Side-chain swaps in a minibinder against a SiaC family phosphoprotein

A phenylalanine sits on a surface helix of the SiaC family regulatory phosphoprotein from Pseudomonadota, with hydrophobic neighbors on one hand and charged ones on the other. This protein is our target, and a 65-residue minibinder is modelled against the patch with two helices and the loop between them.

Target sequence: MLLNIAATDRTPEIILSSQPAKLSIKGESYPEDVSAFYGQVIQAVNSLVESPAGELTVEIQLIYINSSSIKAIFRIFEGFDEYRKKGQNVSIQWLADEDDDIMQELGEDFIDRFPNLTIKTLST

Starting binder: NLPDTSNVAPEDLAAFMREMQRQFEEMMNQGLGPPDSPEDREFVIKLFGKAIRRNLRIFVKKMRQ

Predicted starting complex, target first:
Amino acid sequence: MLLNIAATDRTPEIILSSQPAKLSIKGESYPEDVSAFYGQVIQAVNSLVESPAGELTVEIQLIYINSSSIKAIFRIFEGFDEYRKKGQNVSIQWLADEDDDIMQELGEDFIDRFPNLTIKTLST
Amino acid sequence: NLPDTSNVAPEDLAAFMREMQRQFEEMMNQGLGPPDSPEDREFVIKLFGKAIRRNLRIFVKKMRQ
């Protein structure tokens, strides 16, 4: 277990393991200190990149994201792309409420920005 | 695309916009990884704008209630 961060009212649950290689980000994101919260997540993903553990599966379900968290999520996706460059398969599910058109659009924007990653948008 | 803000008191809308500016400055000063390329910065700013629109919709709904 590389990370196991319980969700709070302001921060999502983060579960990152290496055996199997799996990342789950679920909940609401408006941390009081974005760098303090997401810095540890980015560092843990970088550690996985440096010691690859096979196919990485990712689930992202952000019910709410404040604007300051956007860059942190982008840095995490850069980590996924670096993991893929190490010859590993990466499979990402972006889960968005069927009524949340903007969250769906964010997922589509990540698909467009990272064309070599396998990212699927799923409505909930 | 933009929510209708005509029913929001000007002072409340100004406070919302000040909070969005604070969040933008926080995002740009986070120190998460290397300096952004122009392409990365453009992408991040685009997504930031979408997040503002979503947050504004929520804000306008709360002000009507």

All structures and outcomes here are computed rather than measured, reflecting how a structure prediction model rates each variant's interface. Every swap is made in the binder, and each variant is built on and compared with the template, the best design so far.

The first variant is p.Asn55Gln, in the second helix, where the asparagine rests against target Tyr64 and hydrogen-bonds to it. The swap is predicted to be neutral and is not kept. Glutamine bonds to target Ser67 instead, probably an even trade of partners.

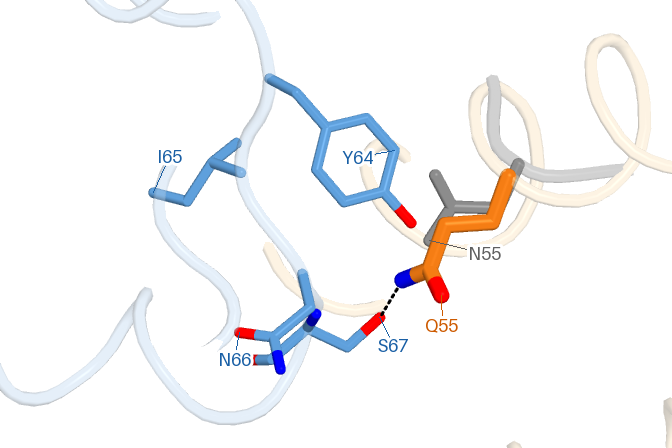
The p.Asn55Gln swap near Tyr64 and Ser67, with the old side chain gray, the new one orange and target residues blue. Dashes in these pictures mark polar contacts in a single prediction; a bond that most other predictions lack is treated as absent in the text.

In the first helix, p.Glu26Tyr replaces a glutamate that touches target Val34 and hydrogen-bonds to Ser68. By the model, this variant is about as likely to bind, so the template stays. Tyrosine bonds to target Asp33 and the Val34 backbone, perhaps offsetting the bonds to Ser68 lost from binder positions 26 and 30.

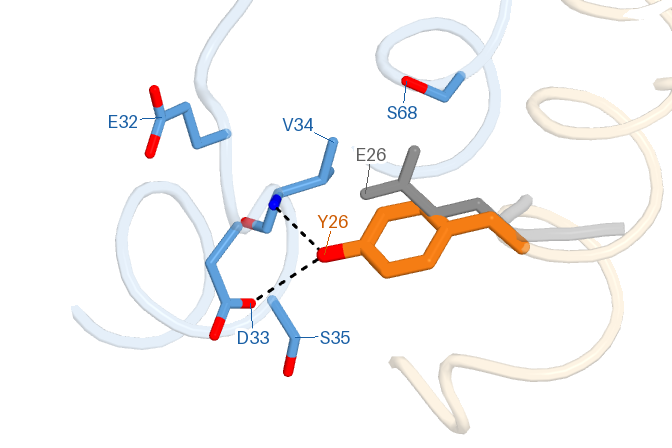
The p.Glu26Tyr swap beside target Asp33, Val34 and Ser68.

Next comes p.Glu26Ser + p.Lys46Gln + p.Leu47Pro. Besides that same glutamate, it alters a lysine paired with target Asp109 and a leucine nestled among target Ile70, Leu106, Asp109 and Phe110. The combination is predicted to be strongly deleterious, and the model cannot place the binder reliably. A helix-breaking proline is the natural suspect, though no swap is tested alone.

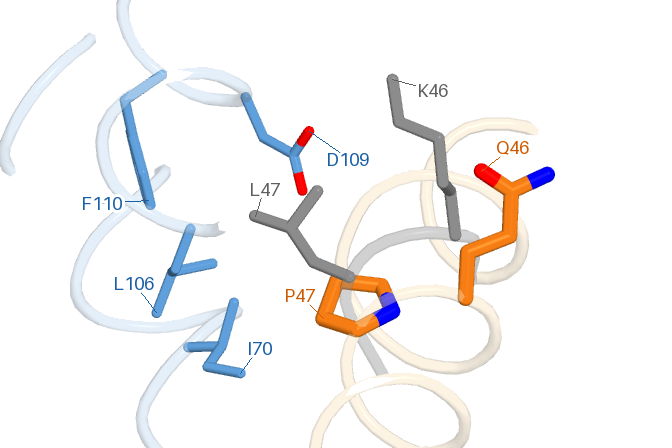
The p.Leu47Pro and p.Lys46Gln swaps with target Ile70, Leu106, Asp109 and Phe110.

With p.Arg18Glu + p.Arg53Met + p.Arg54Gln, three arginines change. Binder Arg18 has no lasting contact, Arg53 and Arg54 touch target Ile102, and Arg54 also engages target Asp100 and the Ile63 backbone. The set is predicted to be neutral and is left behind. Met53 only grazes Ile102, while Gln54 hydrogen-bonds to Asp100, suggesting that the former salt bridge there is dispensable.

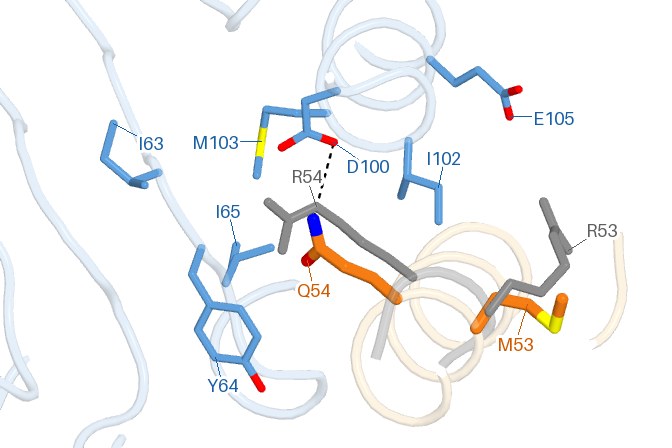
The p.Arg54Gln and p.Arg53Met swaps near target Ile63, Asp100 and Ile102.

The swap p.Asp40Tyr replaces an aspartate that lies against target Phe74 and forms a salt bridge with Arg113, close to the like-charged Glu78. It is computed to be highly unfavorable. No dependable bound arrangement emerges, possibly because the salt bridge is gone or the ring finds no room.

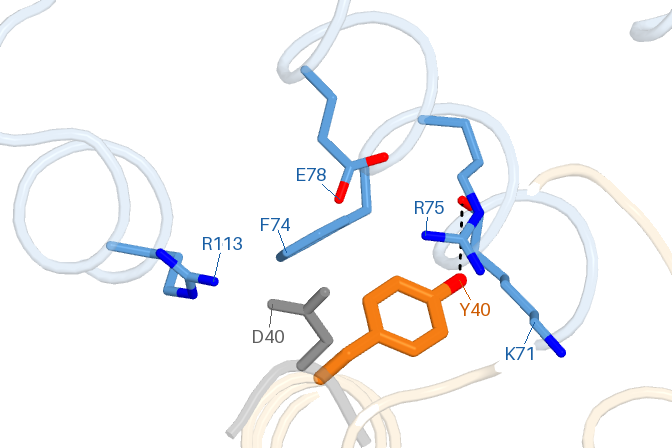
The p.Asp40Tyr swap among target Phe74, Glu78 and Arg113.

In p.Glu26Lys + p.Glu39Pro + p.Phe43Ile, the first-helix glutamate changes along with Glu39, which brushes target Arg113, and Phe43, which sits against target Phe74, Asp109, Phe110 and Arg113. The result is a far poorer predicted binder, with no trustworthy placement. Losing the aromatic ring could be responsible, but so could the proline or the charge reversal.

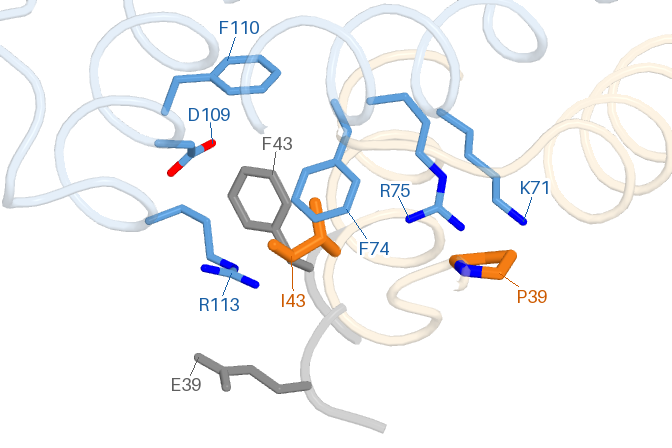
The p.Phe43Ile and p.Glu39Pro swaps, laid onto the earlier design's pose, near target Phe74, Phe110 and Arg113.

On its own, p.Glu39Trp changes the glutamate at the fringe of target Arg113. The variant is less likely to bind, by the model. Tryptophan finds no steady partner, and the contacts do not explain the decline.

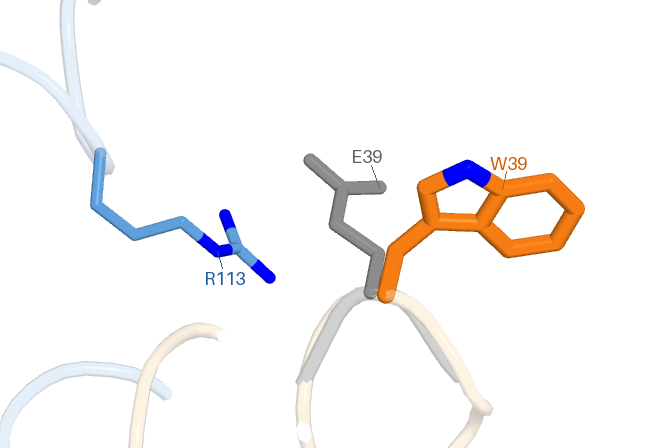
The p.Glu39Trp swap beside target Arg113.

With p.Lys50Asn, the residue replaced is a lysine that forms salt bridges with target Glu105 and Asp109 while leaning on Leu106. This is predicted to be severely deleterious, leaving the binder's position uncertain. A short, uncharged asparagine presumably cannot serve this acidic patch as lysine does.

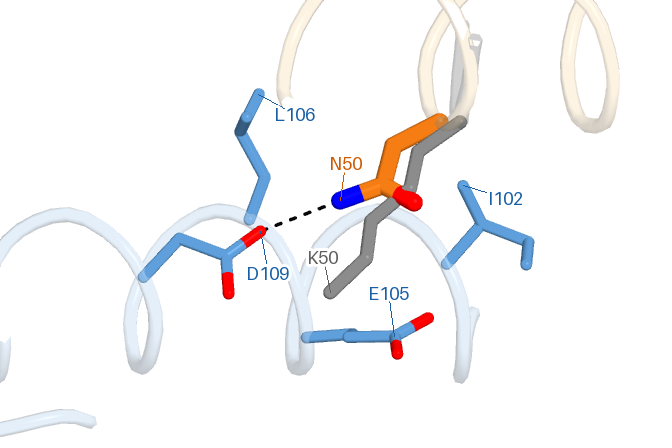
The p.Lys50Asn swap facing target Glu105, Leu106 and Asp109.

In the loop, p.Asp36Leu replaces an aspartate salt-bridged to target Lys71 and Arg75. The swap is computed to be favorable and enters the template. Leucine lies against both residues and also reaches target Phe74. Lysine and arginine have long hydrocarbon stems, which together with the ring probably suit a nonpolar partner.

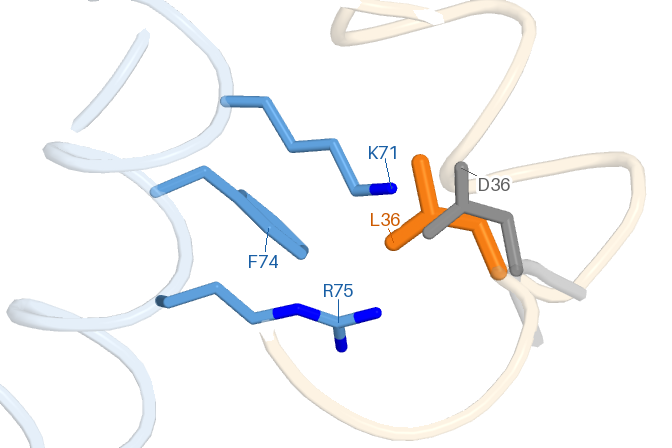
The p.Asp36Leu swap with target Lys71, Phe74 and Arg75.

The next swap, p.Ile52Phe, changes a second-helix isoleucine that only skims target Ser67. The variant is a better predicted binder and becomes the template. Phe52 hydrogen-bonds to Ser67 through its backbone, while binder Gln30 leaves target Val34. The ring may act indirectly, by adjusting how the helix sits.

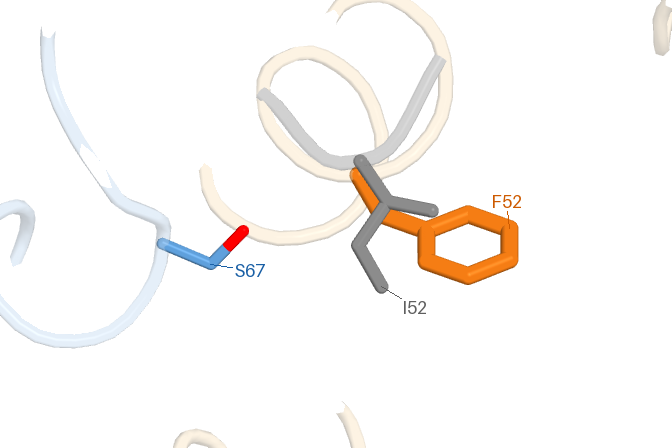
The p.Ile52Phe swap near target Ser67.

In the first helix, p.Met27Phe replaces a methionine that touches target Lys71 and bonds to it through the backbone. This is predicted to be deleterious. Phenylalanine still touches Lys71, but the hydrogen bond disappears and binder Leu32 loses target Ile42. The rigid ring may nudge the adjoining loop out of place.

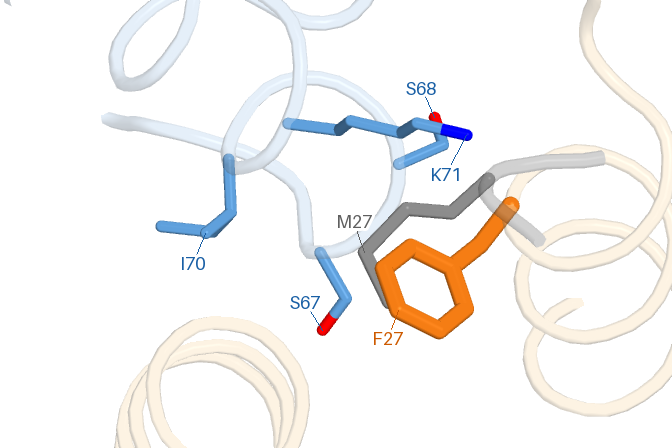
The p.Met27Phe swap beside target Ile70 and Lys71.

With p.Lys50Ile, we return to the lysine bridging target Glu105 and Asp109. The swap is computed to be unfavorable. Isoleucine touches target Glu105 and Leu106 but cannot form salt bridges. Since polar and nonpolar replacements both fall behind, the positive charge probably matters.

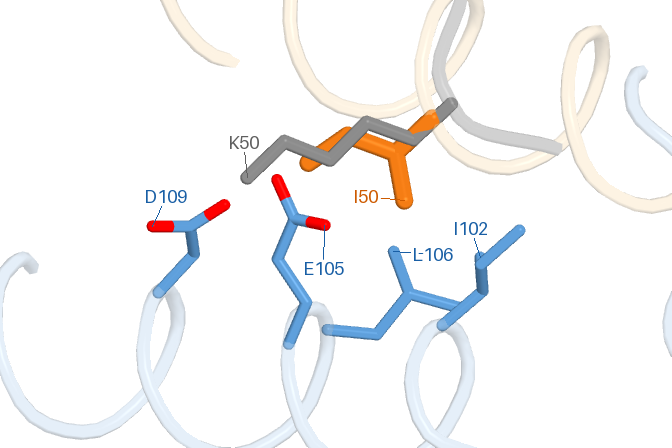
The p.Lys50Ile swap with target Glu105, Leu106 and Asp109.

The loop swap p.Leu32Ala shortens a leucine that contacts target Ser35, Ile42 and Ala72, with a backbone hydrogen bond to Arg75. It is predicted to be neutral, and the template keeps leucine. Alanine retains only the backbone bond, and binder Gln30 picks up target Lys71, so the leucine's packing seems expendable.

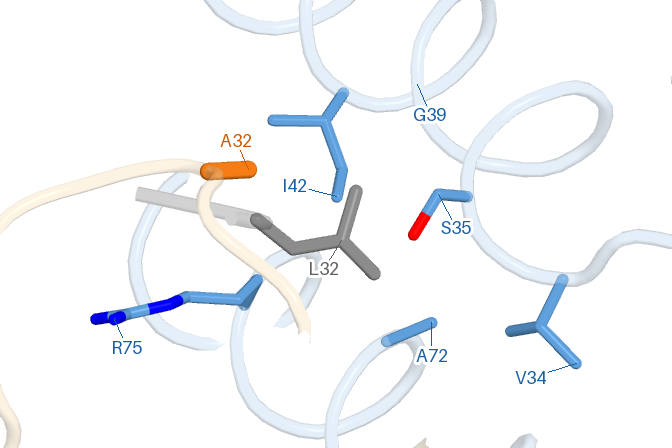
The p.Leu32Ala swap near target Ser35, Ile42, Ala72 and Arg75.

Next, p.Asn55Glu replaces the asparagine bonded to target Tyr64. By the model, the variant is about equally likely to bind, and it is not carried forward. Glutamate keeps Tyr64, touches target Asn66 and bonds to the side chain and backbone of Ser67. The cost of partly burying a charge may cancel those gains.

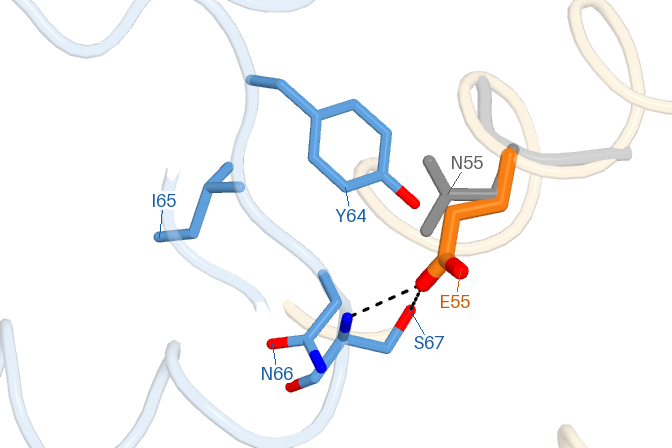
The p.Asn55Glu swap beside target Tyr64, Asn66 and Ser67.

The variant p.Leu32Tyr + p.Gly33Trp + p.Phe43Trp enlarges the loop leucine beside target Ile42, a glycine just reaching target Arg75, and the phenylalanine against target Phe74. It is a poorer predicted binder. Yet Tyr32 reaches target Gly39, Trp33 spreads over a patch including target Tyr38, Ile42 and Lys71, and Trp43 keeps the old ring's partners. The contacts do not account for the drop, and no single swap can be blamed.

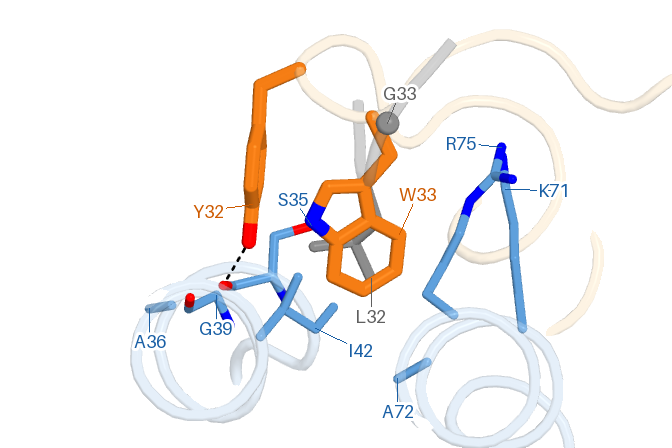
The p.Leu32Tyr and p.Gly33Trp swaps, with the old binder laid onto the new pose, near target Gly39, Ile42 and Arg75.

Now p.Asn55Gln recurs on the template carrying Leu36 and Phe52, where the asparagine still bonds to target Tyr64. It is predicted to be beneficial and is kept. This time glutamine holds Tyr64 while adding target Asn66 and Ser67, and binder Met27 gains target Ile70. Glutamate has the same partners without the benefit, so an uncharged amide seems preferable. The earlier neutral outcome suggests that this swap depends on its background.

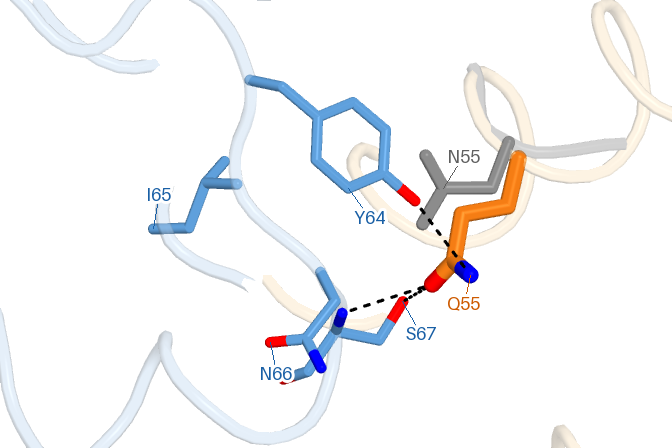
The p.Asn55Gln swap with target Tyr64, Asn66 and Ser67.

In p.Arg54Gly + p.Lys62Ala + p.Arg64Asn, binder Arg54 is the only old residue with steady contacts: it pairs with target Asp100, bonds to the Ile63 backbone and touches Tyr64 and Ile102. The variant is more likely to bind, by the model, and all three swaps join the template. Gly54 scarcely reaches Ile102, and the other two stay off the target. The contacts offer no explanation, and the credit cannot be divided.

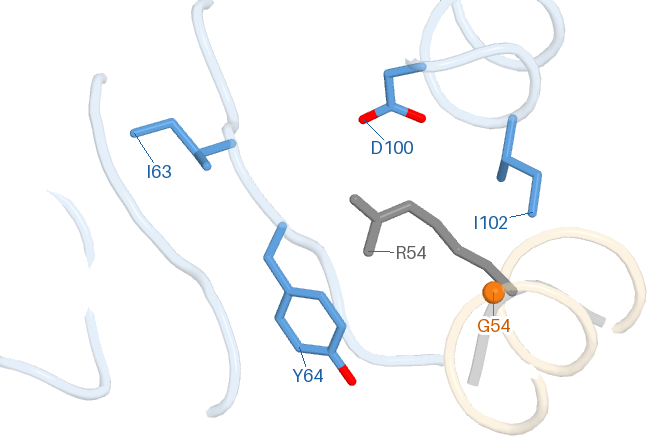
The p.Arg54Gly swap near target Ile63, Tyr64, Asp100 and Ile102.

The swap p.Leu47Asn changes the leucine seated among target Ile70, Leu106, Asp109 and Phe110. It is computed to be unfavorable. Asparagine hydrogen-bonds to Asp109 but loses Phe110, and binder Met27 leaves Ile70. A polar amide is probably a poor match for this largely hydrophobic surface.

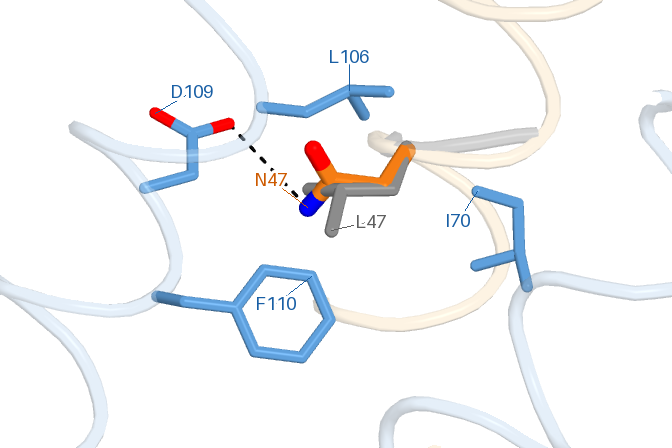
The p.Leu47Asn swap among target Ile70, Leu106, Asp109 and Phe110.

The best design overall carries p.Asp36Leu + p.Ile52Phe + p.Arg54Gly + p.Asn55Gln + p.Lys62Ala + p.Arg64Asn. It is a far better predicted binder than the start, with a confidently modelled interface.

Final binder: NLPDTSNVAPEDLAAFMREMQRQFEEMMNQGLGPPLSPEDREFVIKLFGKAFRGQLRIFVKAMNQ

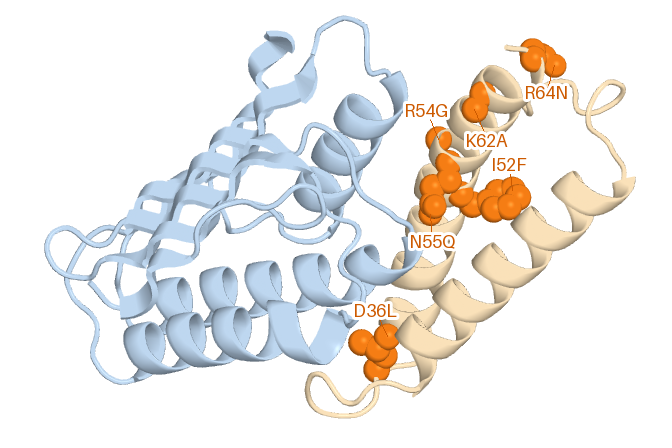
The whole final complex, with the target pale blue, the binder pale orange and side chains that differ from the start as orange spheres.

For this target, the predictions favor a hydrophobic core with matched charges at its edge. Binder Leu47 covers target Ile70, Leu106 and Phe110, while binder Leu36, Phe43 and Val44 gather around target Phe74. Single swaps support nonpolar side chains at 36 and 47, whereas Phe43 changes only in combinations. At the edge, the model prefers lysine at binder position 50, facing target Glu105 and Asp109, and aspartate over tyrosine at 40, facing target Arg113. Near target Tyr64 and Ser67, it favors phenylalanine at 52 and, with Leu36 and Phe52 present, glutamine at 55.

Some contacts look negotiable, since the binder tolerates tyrosine at 26, alanine at 32 and, alongside other swaps, the loss of Arg54. The predictions argue against removing the charge at 50, making 47 polar, or putting bulky rings at 27, 39 or 40. Prolines in the second helix and several large aromatics added at once also look worth avoiding, although that evidence comes only from combined swaps.